Side chains at the interface of a minibinder and a plant glutathione transferase

The target is a glutathione transferase from Petrosaviidae, one of a family of enzymes that attach glutathione to reactive compounds. The site is built from several helices and neighbouring loops, and it offers a mixture of aromatic, aliphatic and charged side chains.

Target sequence: MVVKIYGTGTAVCSQRVMHCLVELGVEFELVEVNLEKMEHKKPEYMAKQPFGQVPYIVDGDFELFESRAIVRYYGAKYVGKGPNLLGRTLEEKARVDQWLDAEAINYNPLVFPIVFNLFVLPRSGVPGNKAEAEAAVEKLDKVLEIYERQLSKTKYLAGNEFTLADLTHIPATRYLVENCNMDHLITGKKHVKAWWEDITSRPAWKKTMSFVESRVSHFYP

The binder is a 67-residue minibinder with three helices. Its starting sequence is: MLTERYKKAHERFMKLFKEHRKNIWKEPTPEVLEILEDLEVEAKLPEAKEDLDRLRFLVEMSSSFKG

Modelled complex:
Amino acid sequence: MVVKIYGTGTAVCSQRVMHCLVELGVEFELVEVNLEKMEHKKPEYMAKQPFGQVPYIVDGDFELFESRAIVRYYGAKYVGKGPNLLGRTLEEKARVDQWLDAEAINYNPLVFPIVFNLFVLPRSGVPGNKAEAEAAVEKLDKVLEIYERQLSKTKYLAGNEFTLADLTHIPATRYLVENCNMDHLITGKKHVKAWWEDITSRPAWKKTMSFVESRVSHFYP
Amino acid sequence: MLTERYKKAHERFMKLFKEHRKNIWKEPTPEVLEILEDLEVEAKLPEAKEDLDRLRFLVEMSSSFKG
């Protein structure tokens, strides 16, 4: 039974789910939702995903949205296949959840205004709000100092193994580093730099980006 | 040759950037869909095609970070 991911290869949250499934060696089909034509906001799609967002998955009779919930679901479903993305003990799972929630609440909301004002708006033909971007950069730098201290203690955010706590950061941070000339926020911190280089060097992440760039719809492990 | 449909769509498009920078990462609005439709109708005009491509990219990227 093939997992169907309704989304698009360029979307941060779709990439998060695709990367998770690649790490687990799980076959999937990317069913394109054309964000440019607002397909995600049309009634037929919103009957499936009520916030009009991507991704949305179908796995047999099971359906789910929210990329961070989806990756938790698959991390649990495929325990023993690929890396242990969720932790093993109650305490380890709690630490993975801690840093997953930190990404969603304290990290991602700072990355978006930077990417939007420095990349999206200028490419759309209007200047971005530099003051808004700079304020978000200042706040994100402080968040990354917290990450630096944590990563001085353990190789990854939730411990000494790669987990969903690390995985969920990658797609948004890639836009920050590659499209906003903000790599110095990462490379200027010894342990954050080492962490970023490690997690983006993973074969599964490279495979995910290769799949996205190929524009084919079906991933075979 | 600019049309009244294009001129109104362009005016709404430029107003969108002023308003959307406050909420853009949350979601595109139904007003964005209306602007897209008017620009698509006028897409043979180079000016409308350019606005359309810009707005499409904006919508794609705004929608990229939530979900």
């Amino acid at each position: 039974m093939v997992v169907k991911i309704y989304g698009t290869g360029t979307a941060v949250c779709s990439q998060r789910v695709m990367h998770c499934l690649v790490e687990l060696g799980v076959e999937f089909e990317l069913v394109e939702v054309n964000l440019e034509k607002m397909e995600h906001k049309k009634p037929e799609y919103m009957a499936k995903q009520p916030f009009g967002q991507v991704p949305y998955i179908v796995d047999g009779d099971f359906e789910l949205f929210e990329s961070r919930a989806i990756v938790r679901y698959y991390g649990a479903k495929y325990v023993g296949k690929g890396p242990n993305l969720l932790g093993r003990t109650l305490e380890e799972k709690a630490r993975v959840d801690q840093w997953l929630d930190a990404e969603a609440i304290n990290y991602n909301p700072l990355v978006f205004p930077i990417v939007f004002n420095l990349f999206v708006l200028p490419r759309s033909g209007v200047p971005g709000n530099k003051a808004e971007a700079e304020a978000a950069v200042e706040k994100l730098d402080k968040v990354l100092e917290i990450y630096e201290r944590q990563l001085s203690k353990t190789k990854y955010l939730a411990g000494n193994e790669f987990t969903l706590a690390d995985l969920t950061h990658i797609p948004a941070t890639r836009y920050l580093v590659e499209n906003c000339n903000m790599d110095h926020l990462i490379t200027g911190k010894k342990h954050v730099k080492a962490w970023w280089e490690d997690i983006t060097s993973r074969p599964a992440w490279k495979k995910t980006m290769s799949f996205v760039e190929s524009r084919v719809s079906h991933f075979y492990p | 040759m600019l049309t009244e449909r294009y001129k109104k769509a362009h005016e709404r498009f430029m107003k969108l950037f002023k308003e959307h920078r406050k909420n853009i990462w949350k979601e595109p609005t139904p007003e964005v869909l209306e602007i897209l439709e008017d620009l698509e109708v006028e897409a043979k005009l180079p000016e409308a095609k350019e606005d359309l491509d810009r707005l499409r990219f904006l919508v794609e990227m705004s929608s990229s970070f939530k979900g």

All structures here are computed, and every verdict on binding is a prediction drawn from them, with nothing measured. Each candidate is made from and compared with the baseline, meaning the best design so far.

The first candidate, F57E, is predicted to bind worse than the start. In the binder's third helix, Phe57 rests against target Phe119, Val120 and Arg123. With glutamate there, the binder cannot be placed reliably. A charged group is probably a poor substitute for a ring on this largely nonpolar patch, even with an arginine nearby.

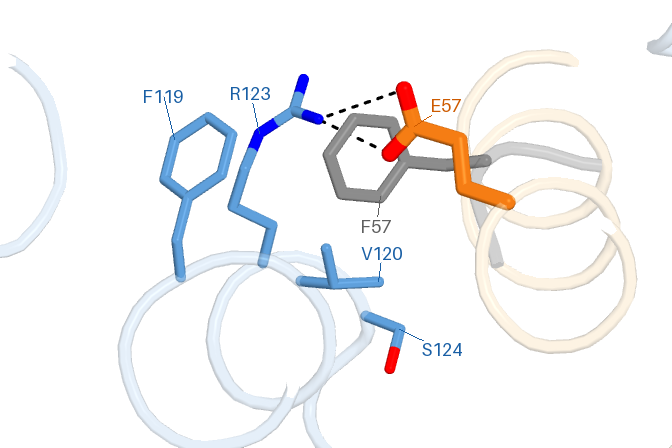
F57E beside target Phe119, Val120, Arg123 and Ser124, with the old side chain gray, the new one orange and target residues blue. Dashes in these pictures mark polar contacts in a single prediction; a bond that most other predictions lack is treated as absent in the text.

R56N ranks about the same, so the start remains the baseline. Arginine and asparagine at this third-helix position both lie against target Glu36. Elsewhere, binder Trp25 gains target Phe116, while binder Ile24 and Ser63 lose their packing against target Phe112 and His40, respectively. A positive charge at position 56 appears dispensable here.

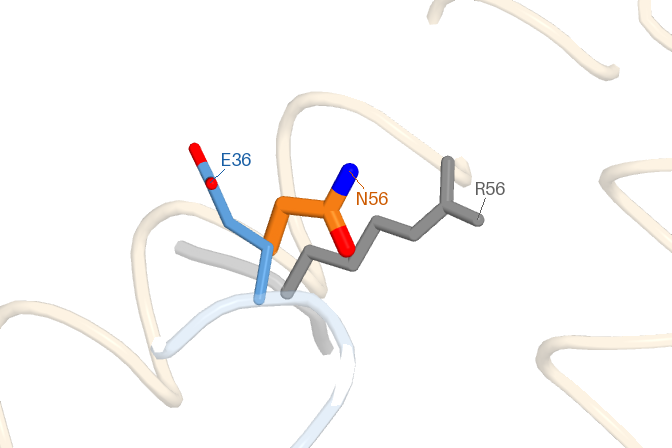
R56N next to target Glu36.

E50K is predicted to bind far better and becomes the baseline. Neither glutamate nor lysine at this third-helix position touches the target consistently, and the gain in contact lies elsewhere, between binder Arg21 and target Leu121. Reversing the charge may alter longer-range electrostatics or the binder's own helix packing, but the contacts do not explain so large an effect.

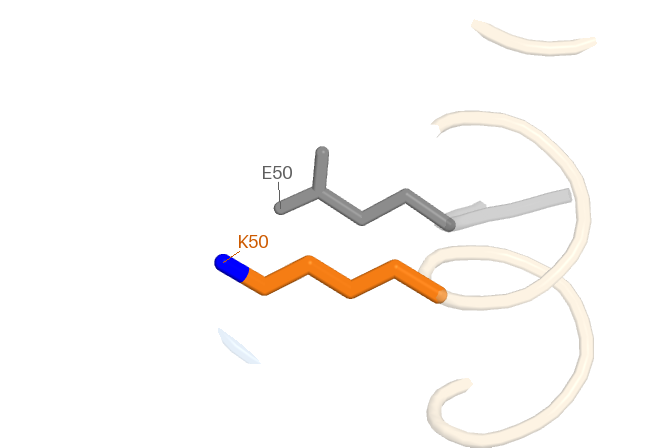
E50K, with no target residue near enough to be drawn.

F57D, made with Lys50 now in place, ranks far worse. The aspartate forms a salt bridge with target Arg123, and binder Arg54 gains a hydrogen bond to the backbone of target Ser124. However, the ring's packing against target Phe119 and Val120 disappears, and the new carboxylate sits near the like charge of target Glu36. Together with F57E, this suggests that an acid cannot make up for the lost hydrophobic cover.

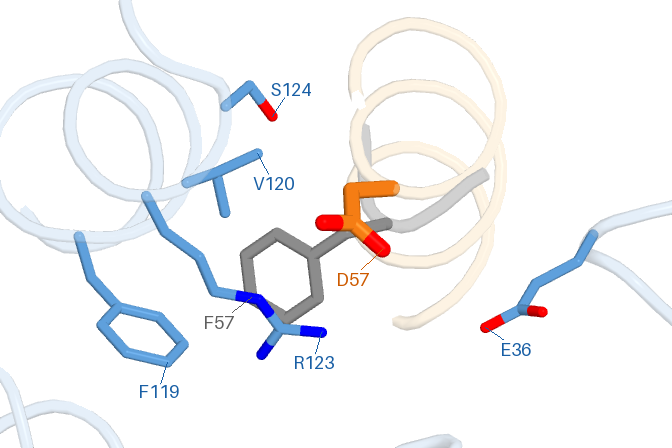
F57D among target Glu36, Phe119, Val120, Arg123 and Ser124.

S64D is predicted to be severely damaging. Binder Ser64, at the end of the third helix, hydrogen-bonds through its backbone to the backbone of target Val12 and Cys13, and its hydroxyl also reaches the Val12 backbone. The mutant has no dependable modelled position. So close an approach between main chains probably leaves little room for a larger, charged side chain.

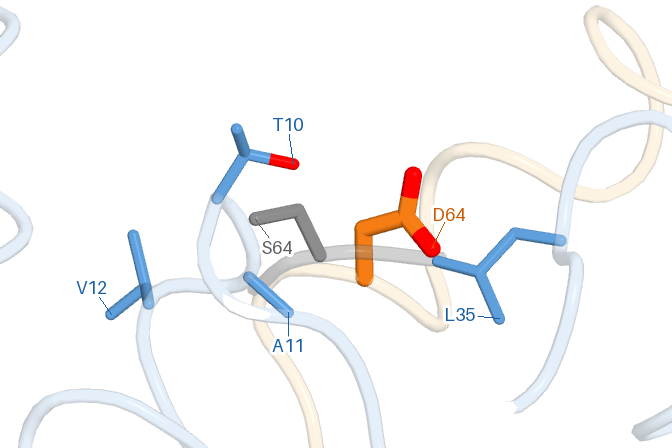
S64D with target Thr10, Ala11, Val12 and Leu35.

With R56L, the design ranks far worse. Leucine still meets target Glu36, but binder Phe17, Arg21 and Ile24 lose their packing against target Ser124, Leu121 and Phe112, respectively. Binder Met14 picks up target Val126, and binder Trp25 picks up target Phe116. Since asparagine is tolerated, albeit on the earlier baseline, polarity may matter more than charge beside this target glutamate.

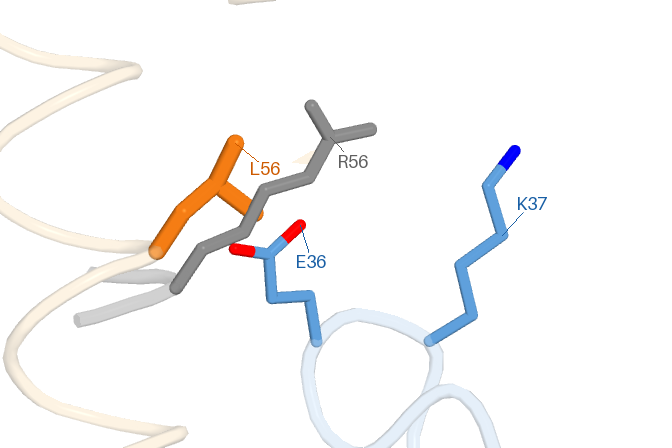
R56L alongside target Glu36 and Lys37.

W25Y/L36S/E60D is predicted to be tolerated, with no real change in rank, and is not carried forward. In the loop after the binder's first helix, Trp25 spans target Pro109, Phe112 and Pro113, whereas tyrosine keeps only Phe112. In the second helix, serine gives up the glancing contact of binder Leu36 with target Glu36 and Met38. Shortening binder Glu60, in the third helix, removes a hydrogen bond to target Thr10 and packing against target Leu35, yet leaves a negative charge beside target Glu36. These losses may be minor, or offset by changes such as binder Phe65 reaching target Val111.

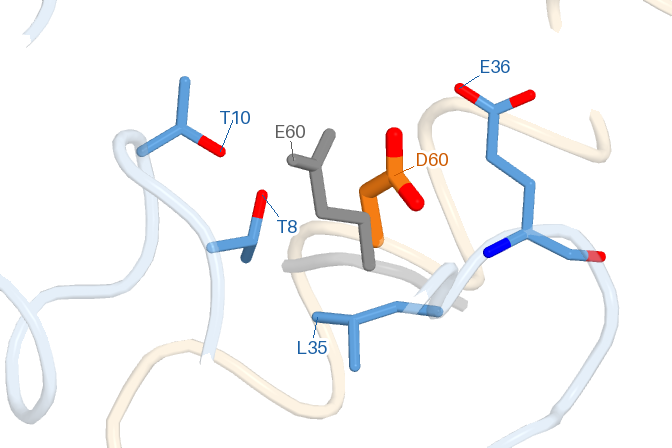
E60D near target Thr8, Thr10, Leu35 and Glu36.

W25D/F57R/K66N is predicted to bind far worse. The binder shifts on the target: its Asp25 has no lasting partner, its Arg57 lies against target Leu121 instead of the phenylalanine's patch, and its Asn66 hydrogen-bonds to target Asn108. A salt bridge also appears between binder Arg21 and target Glu132. Replacing both aromatic rings with charges is a plausible cause, though no single mutation can be blamed.

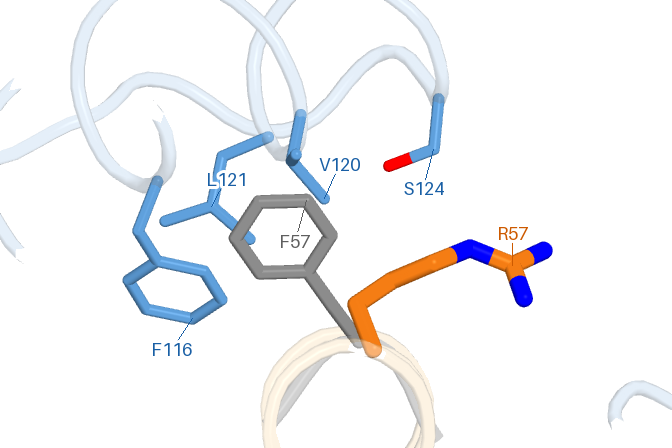
F57R with target Phe116, Val120, Leu121 and Ser124, the old binder laid onto the new pose.

F65G ranks far worse. Phe65, in the binder's C-terminal tail, nestles among target Val12, Phe112, Val115 and Ala172 while its backbone hydrogen-bonds to target Asn108. The glycine variant yields no trustworthy complex, presumably because it empties this hydrophobic pocket and makes the tail more flexible.

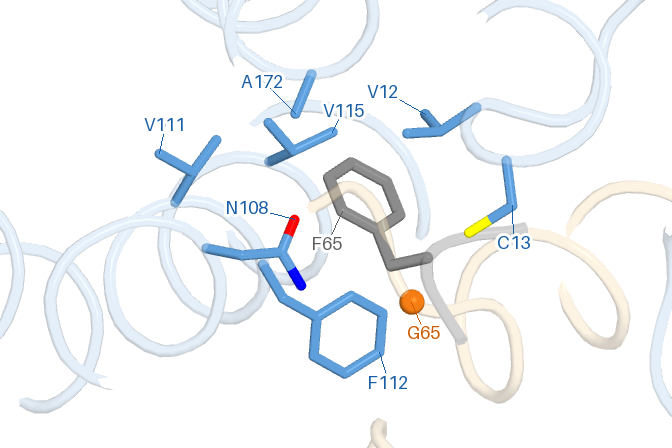
F65G laid onto the earlier design's pose, with target residues including Val12, Phe112, Val115 and Ala172.

F65Y is also predicted to bind far worse. Tyrosine keeps the ring and adds only a hydroxyl, yet the binder's placement becomes uncertain. The pocket around target Val115 and Ala172 may be too tight or too nonpolar for that group, since burying a hydroxyl without a hydrogen-bond partner is costly.

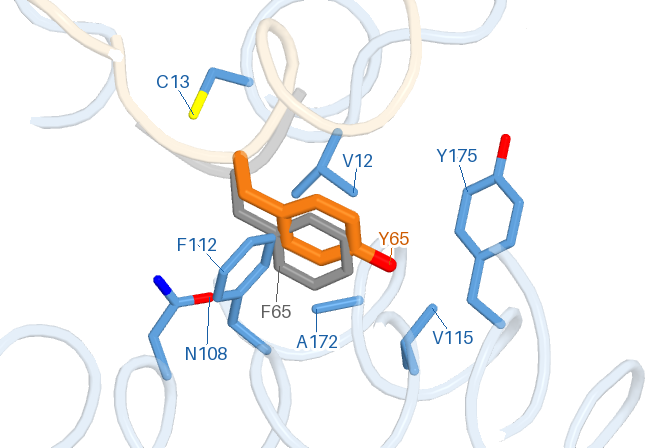
F65Y amid target Val12, Phe112, Val115, Ala172 and Tyr175.

For R54Q/M61A/F65R, the prediction is far worse binding. Along the baseline's third helix, Arg54 lies against target Ser124 and Gly125, and binder Met61 covers target Val120 and Tyr175. The new contacts cannot be read with confidence. Arginine in the pocket of binder Phe65 is a likely liability, given the glycine and tyrosine results, but its effect is not separated from the other mutations.

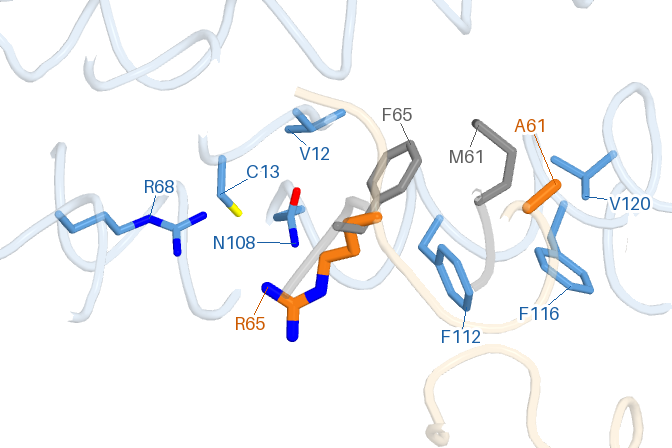
F65R and M61A laid onto the earlier design's pose, near target Val12, Phe112, Phe116 and Val120.

F17V/E60L/M61E ranks far worse than the baseline. Binder Phe17, in the first helix, normally touches target Ser124 and Val126. This candidate shrinks that side chain, removes the group that hydrogen-bonds to target Thr10, and puts a charge where methionine meets target Val120 and Tyr175. No convincing arrangement emerges, and any of these changes could contribute.

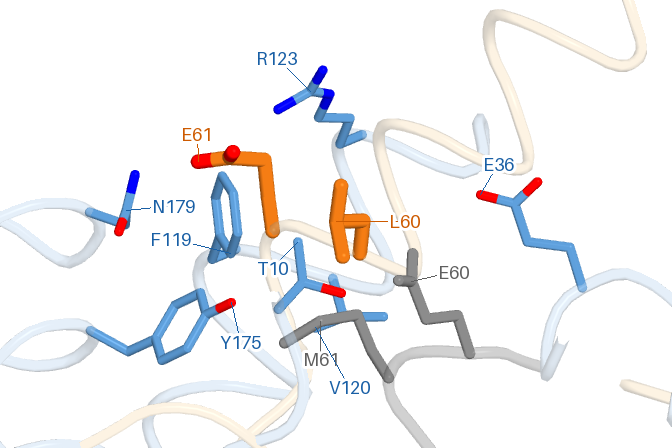
E60L and M61E laid onto the earlier design's pose, near target Thr10, Glu36, Val120 and Tyr175.

E27Q is predicted to be strongly damaging. Glu27, in the loop between the binder's first and second helices, forms a salt bridge with target Lys41. Glutamine has nearly the same shape and still hydrogen-bonds to that lysine, so the comparison points to the negative charge as the valuable feature.

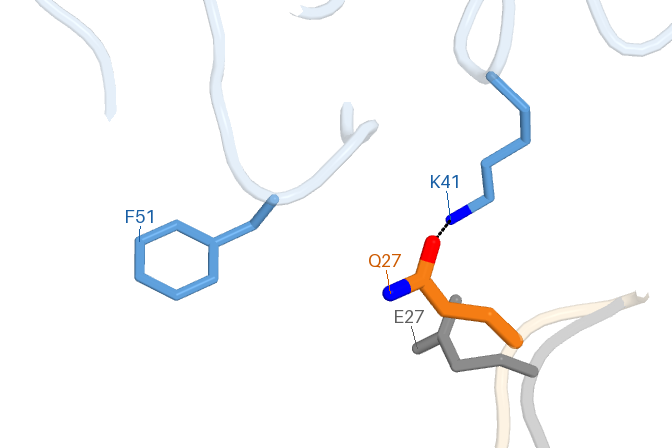
E27Q with target Lys41 and Phe51.

K66Y gives a candidate that ranks far worse. Lys66, in the binder's tail, only grazes target Cys13, Gln53 and Val54, whereas tyrosine settles against target Phe112. Binder Glu40 gains a salt bridge with target Lys37, but binder Phe17 loses target Ser124, and binder Arg21 loses both target Leu121 and a hydrogen bond to the backbone of target Pro127. The new ring contact may come at the expense of the first helix's fit.

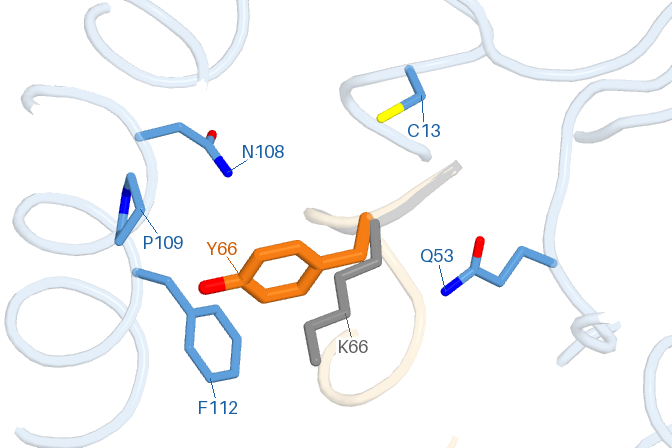
K66Y beside target Cys13, Gln53, Asn108, Pro109 and Phe112.

F17L/I24P/E60K is predicted to bind far better and becomes the baseline. Binder Leu17 keeps the contacts with target Ser124 and Val126. In the binder's loop, Ile24 touches target Phe112, Pro113 and Phe116, while proline touches target Phe116 and Glu132 and may stiffen the turn. Binder Lys60 gives up the hydrogen bond to target Thr10 but turns the like-charge pairing with target Glu36 into a salt bridge. Binder Leu58, Met61 and Lys66 also gain packing against target Ser124, Phe119 and Gln53, respectively. The charge reversal is an appealing explanation, although no candidate isolates it.

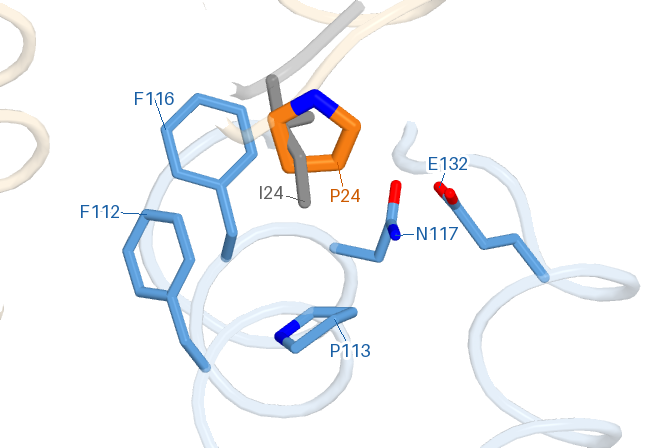
I24P with target Phe112, Pro113, Phe116, Asn117 and Glu132.

The best design overall carries F17L/I24P/E50K/E60K. It ranks far better than the start, and its interface is modelled with confidence.

Final sequence: MLTERYKKAHERFMKLLKEHRKNPWKEPTPEVLEILEDLEVEAKLPEAKKDLDRLRFLVKMSSSFKG

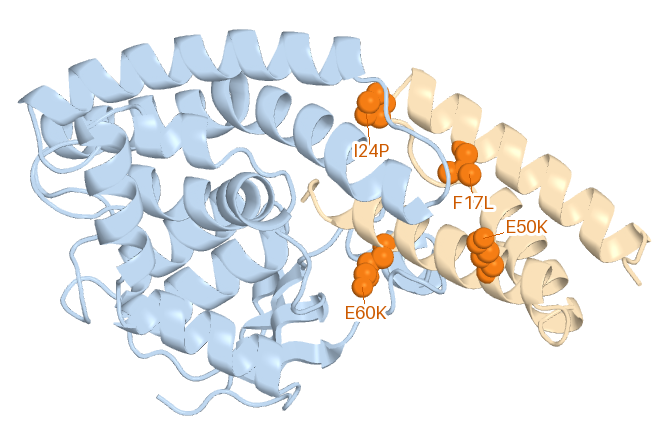
The whole final complex, with the target pale blue, the binder pale orange and side chains that differ from the start as orange spheres.

The predictions favor a binder that covers this target's nonpolar surfaces: Phe65 in the pocket of target Val12, Phe112, Val115 and Ala172, and binder Phe57 and Met61 over target Phe119 and Val120. An aromatic ring at binder position 25 also seems suitable, though it is varied only alongside other mutations. Around these, the favored binder residues are a small Ser64 against the target backbone, a negative Glu27 facing target Lys41, a polar residue at 56, and Lys50 away from direct contact. Binder Lys60, opposite target Glu36, is favored as a set with Leu17 and Pro24. The predictions argue against acids at binder positions 57 and 64, leucine at 56, tyrosine at 66, neutralizing position 27, and either removing the ring at 65 or adding a hydroxyl to it.